# Side-chain variants of a minibinder against an HK97 gp10 family phage protein

The starting design was a 69-residue minibinder that laid two helices against a helical face of its target, a phage protein of the HK97 gp10 family, and paired a strand with the target's own. All structures and binding effects described here were predicted by computation, not measured.

Target sequence (possibly one domain of the protein): MPNDSYENLPRVNFSVNTSDFERARAVAQNLARMGMPEAMDEFNREYARAKAASKIFIRNAAAEEVDEAQKIESQKVGHSKSGYVPTGTLQGSITPQFSEDGMKVSVVPLATAEDAEKARKQISQGVKKIRKVNKPSKNEDAYYYGTAVEFGKGRNPKEPFMKPSGEKVAAHLDKKFEDTMRQALE

Starting design: EKVISKSHIELTKLLDKELRKIDNGEITSTEEGVEYIRELMKLAALSLFTTEIIDEEGKTYTYKFRAVN

Here is the predicted structure of the unmutated complex.
Amino acid sequence: MPNDSYENLPRVNFSVNTSDFERARAVAQNLARMGMPEAMDEFNREYARAKAASKIFIRNAAAEEVDEAQKIESQKVGHSKSGYVPTGTLQGSITPQFSEDGMKVSVVPLATAEDAEKARKQISQGVKKIRKVNKPSKNEDAYYYGTAVEFGKGRNPKEPFMKPSGEKVAAHLDKKFEDTMRQALE
Amino acid sequence: EKVISKSHIELTKLLDKELRKIDNGEITSTEEGVEYIRELMKLAALSLFTTEIIDEEGKTYTYKFRAVN
């Protein structure tokens, strides 16, 4: 079974889940029913602040993961194991994919075989700046090769870059999130 | 495979306990109500953030961090 589809790409997801705020909302609604409507006003103000801060945090977390994944990719992929000369296409394709509400992000390497072929042609023509891939392919049959790089395929060994970057970035994010929320809710 | 469920379970129990305080009439003034919501929002905020790392064959490693303690 080919695992070269977009859905099977290695990725790091960051998300903010608002379900515990909804429980706090229920508390605020009950207090309002008991004659303390200011509790609901306070919830609404705090919730708006927390949402705004969460969206900013998600963007910052995504940027950190992109940077770290790019560093690891440049250090490992194609340098020590295969003799393959990288074009920078895979590195440049590591891109955040934000949800519509900005509360979730998926950081994925979007390069396809077509993108790699275009990059090889541009290099052979003397172009020094590789075009960045920042959106999923419109071709539903596109071959996303980040999976084969991360997990290995056939004779090609694994050269993981998404998992180790995600682990490194995630290790520091709980303190940063706490500080962000503390500031937003003061 | 790594799941940080203990902190989330404890937060859920705390929020349920606080709901019972309201039902029992233990919060009776506007000032108490407003301060109570501020504290609940701070507790709720600590459990919101999740990192998922998708690995070989779709294995998911979930990291949920709480900076309490």
């Amino acid at each position: 079974m080919p695992n070269d589809s977009y859905e099977n790409l290695p990725r790091v997801n960051f998300s903010v889940n608002t379900s515990d705020f909804e429980r706090a909302r229920a508390v605020a609604q009950n207090l309002a029913r008991m004659g303390m409507p200011e509790a609901m006003d306070e919830f609404n103000r705090e919730y708006a602040r927390a949402k705004a801060a969460s969206k900013i945090f998600i963007r910052n977390a995504a940027a950190e993961e992109v940077d770290e994944a790019q560093k690891i990719e440049s250090q490992k992929v194609g340098h020590s194991k295969s003799g393959y000369v990288p074009t920078g296409t895979l590195q440049g394709s590591i891109t955040p994919q934000f949800s519509e509400d900005g509360m979730k992000v998926s950081v994925v390497p979007l390069a396809t075989a077509e993108d790699a072929e275009k990059a090889r042609k541009q290099i052979s023509q003397g172009v020094k700046k590789i075009r960045k891939v920042n959106k999923p392919s419109k071709n539903e049959d596109a071959y996303y090769y980040g999976t084969a790089v991360e997990f290995g395929k056939g004779r090609n060994p694994k050269e993981p870059f998404m998992k180790p970057s995600g682990e490194k970035v995630a290790a520091h994010l709980d303190k940063k999130f706490e500080d962000t929320m503390r500031q937003a809710l003061e | 495979e790594k799941v940080i469920s203990k902190s989330h379970i404890e937060l859920t129990k705390l929020l349920d306990k606080e709901l019972r305080k309201i039902d029992n009439g233990e919060i009776t003034s506007t000032e108490e109500g407003v301060e109570y919501i501020r504290e609940l929002m701070k507790l709720a905020a600590l459990s919101l953030f999740t990192t998922e790392i998708i690995d070989e064959e779709g294995k998911t490693y979930t990291y949920k961090f709480r900076a309490v303690n």

Binder helix 1 lay along target Arg23 and Val27, while helix 2 set Ile37 and Met41 into a hydrophobic surface around target Phe43. Binder strand 1 made backbone hydrogen bonds with target Arg11, Asn13 and Ser15. Each variant was made from the template, the best design up to that point, and compared with it. Residues belong to the binder unless assigned to the target.

## 1. Ile22→Asp and Phe49→Leu

With Ile22→Asp and Phe49→Leu, the modelled complex seemed about as tightly bound. In helix 1, position 22 traded hydrophobic contact with target Val27 and Leu31 for a hydrogen bond to target Asn30. In strand 1, the smaller Leu49 lost target Phe14 but still reached target Phe57, Leu173 and Phe177, suggesting that leucine filled enough of this nonpolar pocket. The template was unchanged.

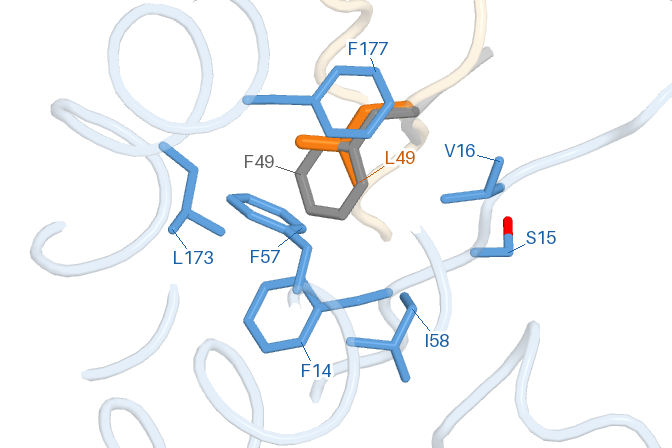
Phe49→Leu, with the old side chain gray, the new one orange and target residues, including Phe14, Phe57, Leu173 and Phe177, blue. Here and below, any dashes link polar atoms that lie close in one sampled model; a bond that most other predictions lack is treated as absent in the text.

## 2. Leu48→Ser and Phe65→Pro

The prediction for Leu48→Ser and Phe65→Pro was a probable gain in affinity. At the end of helix 2, Ser48 kept the backbone hydrogen bond to target Asn17 but gave up leucine's packing against target Val16, Phe21 and Phe177. Loop residue 65 shifted from target Asp174 to target Ala171, and Tyr63 reached target Glu167. These contacts did not readily explain the gain, although proline may have stiffened the loop. Both edits were carried forward.

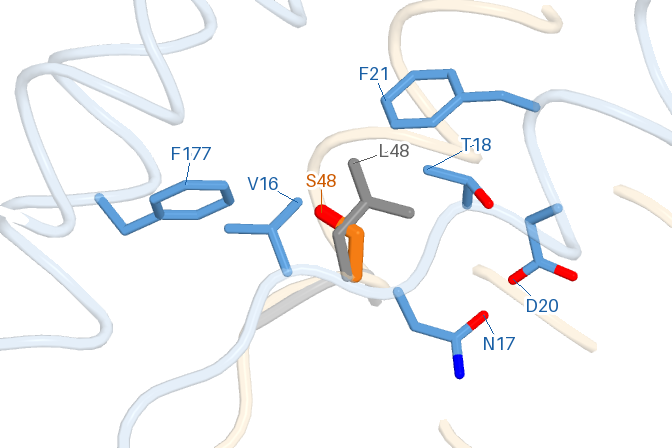
Leu48→Ser beside target Val16, Asn17, Phe21 and Phe177.

## 3. Ser29→Arg and Tyr63→Trp

In the Ser29→Arg, Tyr63→Trp variant, predicted binding was essentially preserved. Loop residue 29 only grazed target Met36 in either form. In strand 2, tryptophan covered target Glu167, Ala170 and Ala171 as tyrosine had, so the larger ring apparently added little. New contacts from Ile54 to target Pro10 and Glu56 to target Lys158 brought no evident benefit. Neither edit was kept.

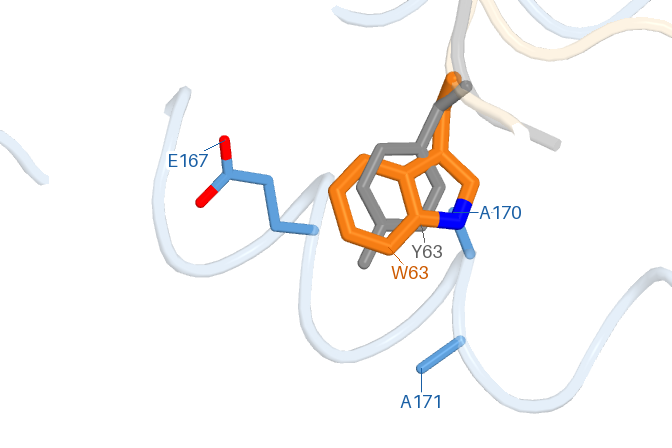
Tyr63→Trp with target Glu167, Ala170 and Ala171.

## 4. Ser7→Tyr and Leu15→Ile

With Ser7→Tyr and Leu15→Ile, the modelled complex seemed far more tightly bound. Neither helix 1 position had engaged the target consistently in the template. Tyr7, with much greater reach than serine, now rested against target Glu178 and hydrogen-bonded to it and to target Arg182. The branched Ile15 settled against target Arg23 and Val27.

Thr12 also gained a hydrogen bond to target Arg23, Ile22 met target Met34 and Leu46 met target Arg182, while Tyr63 left target Glu167. Firmer anchoring of helix 1 was the likely cause, though neither edit was tested alone. This variant became the template.

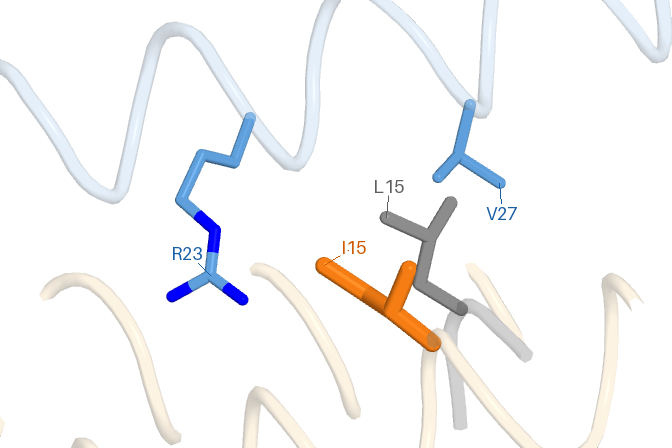
Leu15→Ile beside target Arg23 and Val27.

## 5. His8→Tyr and Thr30→Val

The prediction for His8→Tyr and Thr30→Val was probably no real difference in affinity. In helix 1, Tyr8 stayed against target Asp20, losing histidine's hydrogen bond to it but adding contact with target Arg23, perhaps an even exchange. In helix 2, Val30 retained target Glu38 and lost target Met36. The template stood.

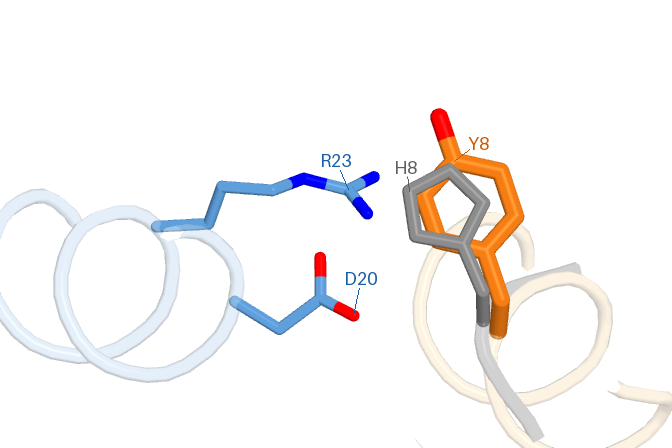
His8→Tyr with target Asp20 and Arg23.

## 6. Ala44→Leu and Tyr61→Phe

In the Ala44→Leu, Tyr61→Phe variant, predicted binding was greatly diminished. The methyl group of Ala44, in helix 2, had fitted against target Asp20 and Phe21; leucine lay instead against target Arg23 and Ala24. In strand 2, Phe61 lost tyrosine's contact with target Lys163. Despite new contacts elsewhere, Tyr7 disengaged from target Glu178 and Arg182. Bulk at position 44 may have displaced the helices, but this pair could not establish that. Both edits were dropped.

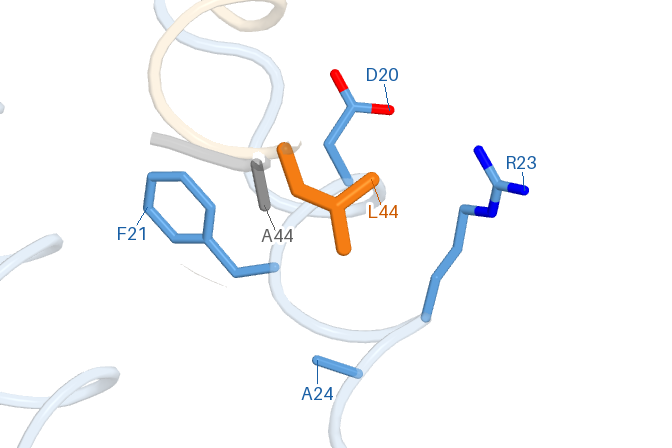
Ala44→Leu among target Asp20, Phe21, Arg23 and Ala24.

## 7. Tyr36→His and Arg66→Gly

With Tyr36→His and Arg66→Gly, the modelled complex seemed more tightly bound. In helix 2, His36 gave up tyrosine's contact with target Val27, and loop residue 66 merely brushed target Glu178 before and after. Ile22 and Ile27, however, closed onto target Leu31, and Ile27 also onto target Met36, while Thr51 lost target Ala170. The benefit may therefore have come indirectly, through better hydrophobic packing, and could not be assigned to either edit. Both entered the template.

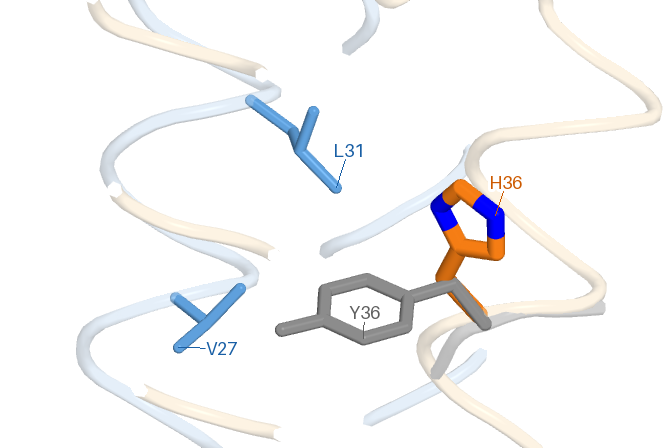
Tyr36→His near target Val27 and Leu31.

## 8. Ala44→Lys and Glu56→Gln

The prediction for Ala44→Lys and Glu56→Gln was a large loss in affinity. Lys44 still touched target Asp20, but lost target Phe21 and brought its positive charge near that of target Arg23. The hydrogen bonds of Tyr7 disappeared, as did that from His8 to target Asp20. In strand 1, Gln56 remained against target Phe151. Crowding at position 44, perhaps compounded by repulsion, seemed the likelier cause. The template was retained.

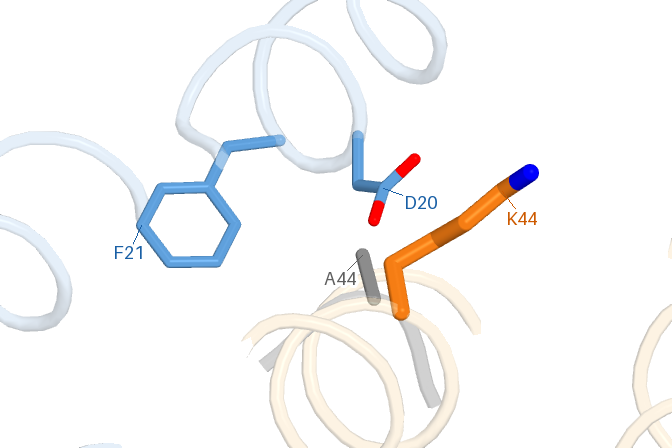
Ala44→Lys beside target Asp20 and Phe21.

## 9. Thr30→Trp and Ala44→Leu

In the Thr30→Trp, Ala44→Leu variant, computed binding was sharply diminished. Both positions kept their partners: target Glu38 for residue 30, and target Asp20 and Phe21 for residue 44. The losses fell in helix 1, where His8 and Thr12 no longer hydrogen-bonded to target Asp20 and Arg23, respectively, and Ile15 left target Val27. Leucine was possibly accommodated at that helix's expense. Neither edit was kept.

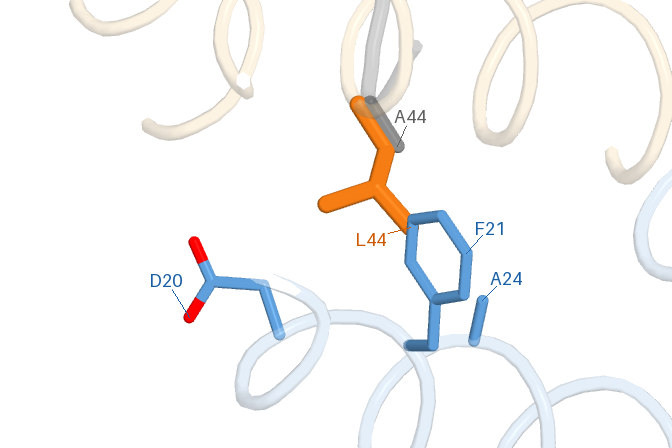
Ala44→Leu with target Asp20, Phe21 and Ala24.

## 10. Ala44→Leu and Asp55→Glu

With Ala44→Leu and Asp55→Glu, the modelled complex seemed far more loosely bound. In strand 1, Glu55 conserved the salt bridge to target Lys163 and added packing against it. Leu44 exchanged target Phe21 for target Arg23 and Ala24, and Tyr7 again lost its hold. Similar outcomes alongside different partner edits implied that position 44 had room for little more than a methyl group. The template was unchanged.

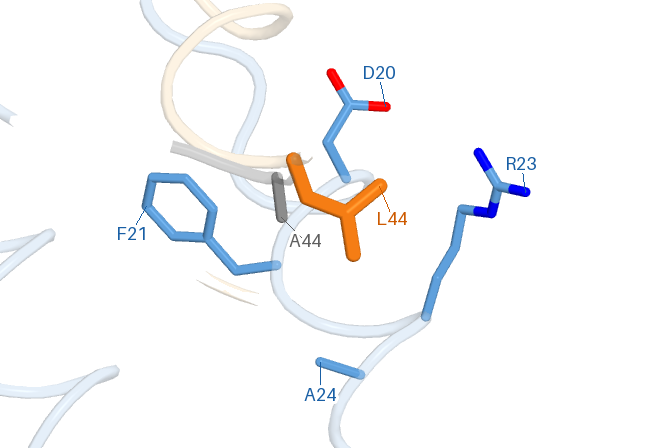
Ala44→Leu beside target Asp20, Phe21, Arg23 and Ala24.

## 11. Glu18→Gln and Tyr63→Thr

For Glu18→Gln and Tyr63→Thr, the prediction suggested no real change in affinity. Residue 18, in helix 1, remained at the fringe of target Val27. Thr63 only skimmed target Ala170 and Asp174, where tyrosine had rested on the former. Ile53 gained target Val12 as Tyr61 lost target Lys163. The ring at position 63 thus appeared dispensable. Neither edit was carried forward.

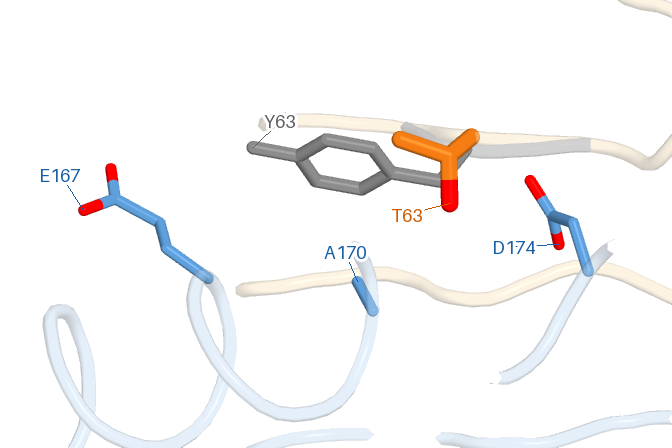
Tyr63→Thr near target Glu167, Ala170 and Asp174.

## 12. Phe49→Val and Thr51→Trp

In the Phe49→Val, Thr51→Trp variant, predicted binding was diminished. The short Val49 touched target Ile58 and Phe177 but no longer reached target Phe14, Phe57 or Leu173. Further along strand 1, Trp51 kept target Phe14 and spread over target Ala170, Leu173 and Asp174. Among other shifts, Tyr7 lost its hydrogen bond to target Arg182. The added surface seemingly did not compensate for an underfilled pocket, and the template stood.

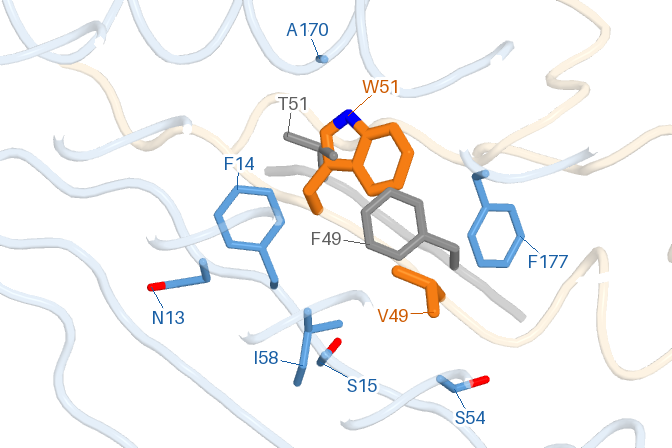
Phe49→Val and Thr51→Trp with target Phe14, Ile58, Ala170 and Phe177.

## 13. Thr51→His and Glu56→Phe

With Thr51→His and Glu56→Phe, the modelled complex seemed about as tightly bound. His51 kept target Phe14, added target Gly166, Val169 and Ala170, and hydrogen-bonded to that glycine's backbone. Phe56 lay against target Phe151 as glutamate had. Phe49 lost contact with target Leu173, which may have offset these additions. Neither edit was kept.

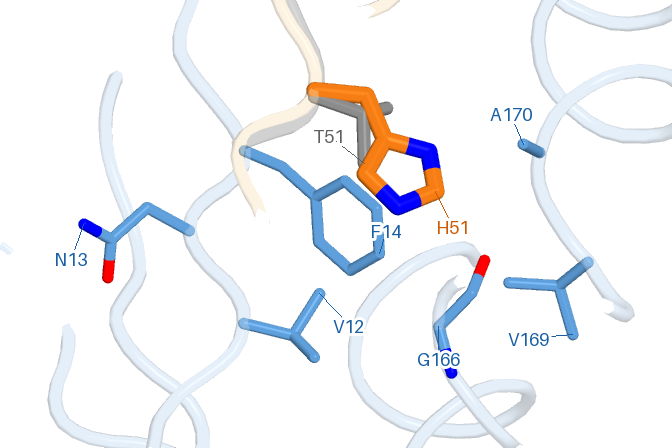
Thr51→His among target Phe14, Gly166, Val169 and Ala170.

## 14. Arg38→Lys and Glu52→Ala

Arg38→Lys and Glu52→Ala probably made no real difference to predicted affinity. In helix 2, Lys38 stayed against target Glu42 and near the like-charged target Arg45, but lacked arginine's salt bridge to that glutamate. In strand 1, Ala52 lost the side-chain hydrogen bond to target Asn13 while the backbone pairing survived. Ile27 also left target Leu31 and Met36. The lost polar bonds may have been worth little in competition with water. The template was retained.

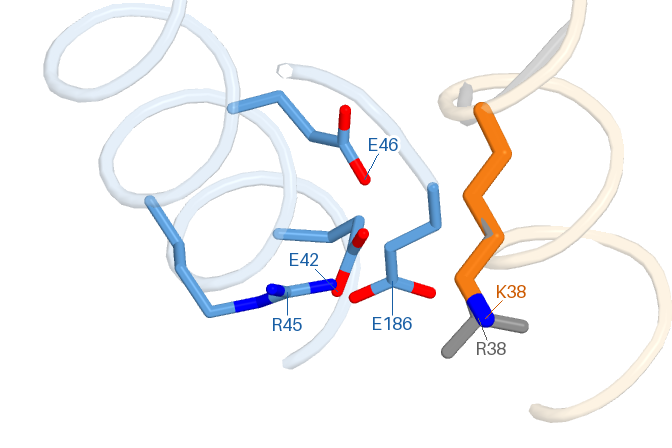
Arg38→Lys near target Glu42, Arg45 and Glu46.

## 15. Leu11→Phe and Phe49→Val

In the Leu11→Phe, Phe49→Val variant, computed binding was diminished. In helix 1, Phe11 extended leucine's contact with target Asp20 to target Arg23 and Ala24. Val49 retained target Phe57 and Phe177 but lost target Phe14 and Leu173. Hydrogen bonds from Tyr7 to target Arg182 and Thr12 to target Arg23 also disappeared. Since both valine variants fared worse and the Leu49 variant did not, the pocket probably required more reach than valine offered. Both edits were dropped.

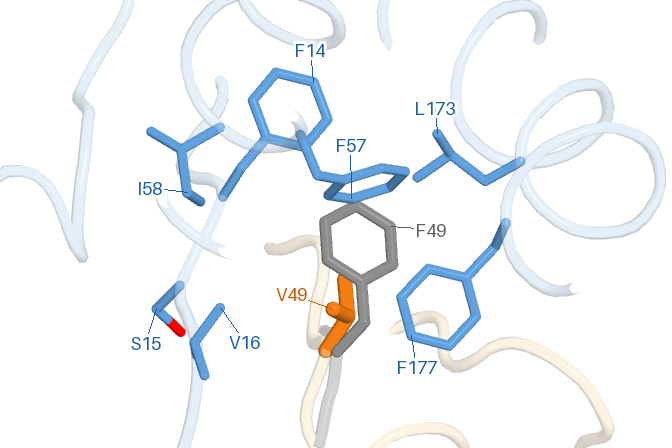
Phe49→Val among target Phe14, Phe57, Leu173 and Phe177.

## The best design and what the predictions favored

Variant 7 was the best overall, with predicted binding far stronger than that of the starting design. It carried Ser7→Tyr, Leu15→Ile, Tyr36→His, Leu48→Ser, Phe65→Pro and Arg66→Gly, and its interface was modelled with confidence.

Final design: EKVISKYHIELTKLIDKELRKIDNGEITSTEEGVEHIRELMKLAALSSFTTEIIDEEGKTYTYKPGAVN

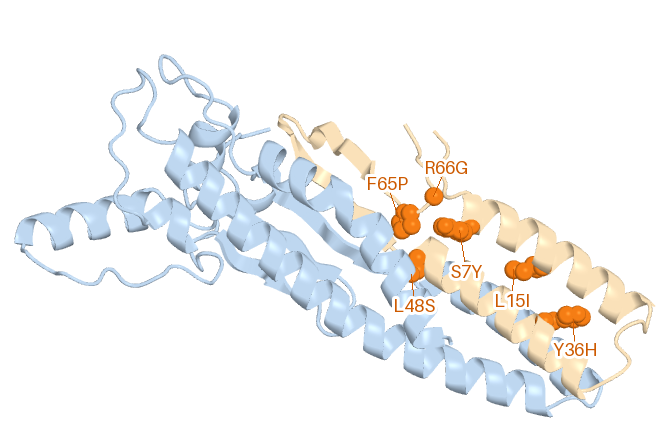
The final complex, with the target pale blue, the binder pale orange and side chains that differ from the start as orange spheres.

The predictions favored a binder anchored through both helices and the paired strand. On helix 1, they preferred a long hydrogen-bonding aromatic, Tyr7, toward target Glu178 and Arg182, together with a branched hydrophobe, Ile15, against target Arg23 and Val27. On helix 2, the nonpolar Ile37 and Met41 packed broadly around target Phe43, though neither was varied, and position 44 was best left as alanine. Strand 1 combined backbone pairing with a large hydrophobe at position 49, where phenylalanine served and leucine appeared tolerable. Ser48 with Pro65, and His36 with Gly66, were favored as pairs for less clear reasons.

Larger side chains at positions 8, 56 and 63 brought no evident advantage. The predictions argued chiefly against bulky or positively charged residues at position 44, a side chain as short as valine at position 49, and changes that loosened helix 1 from the target.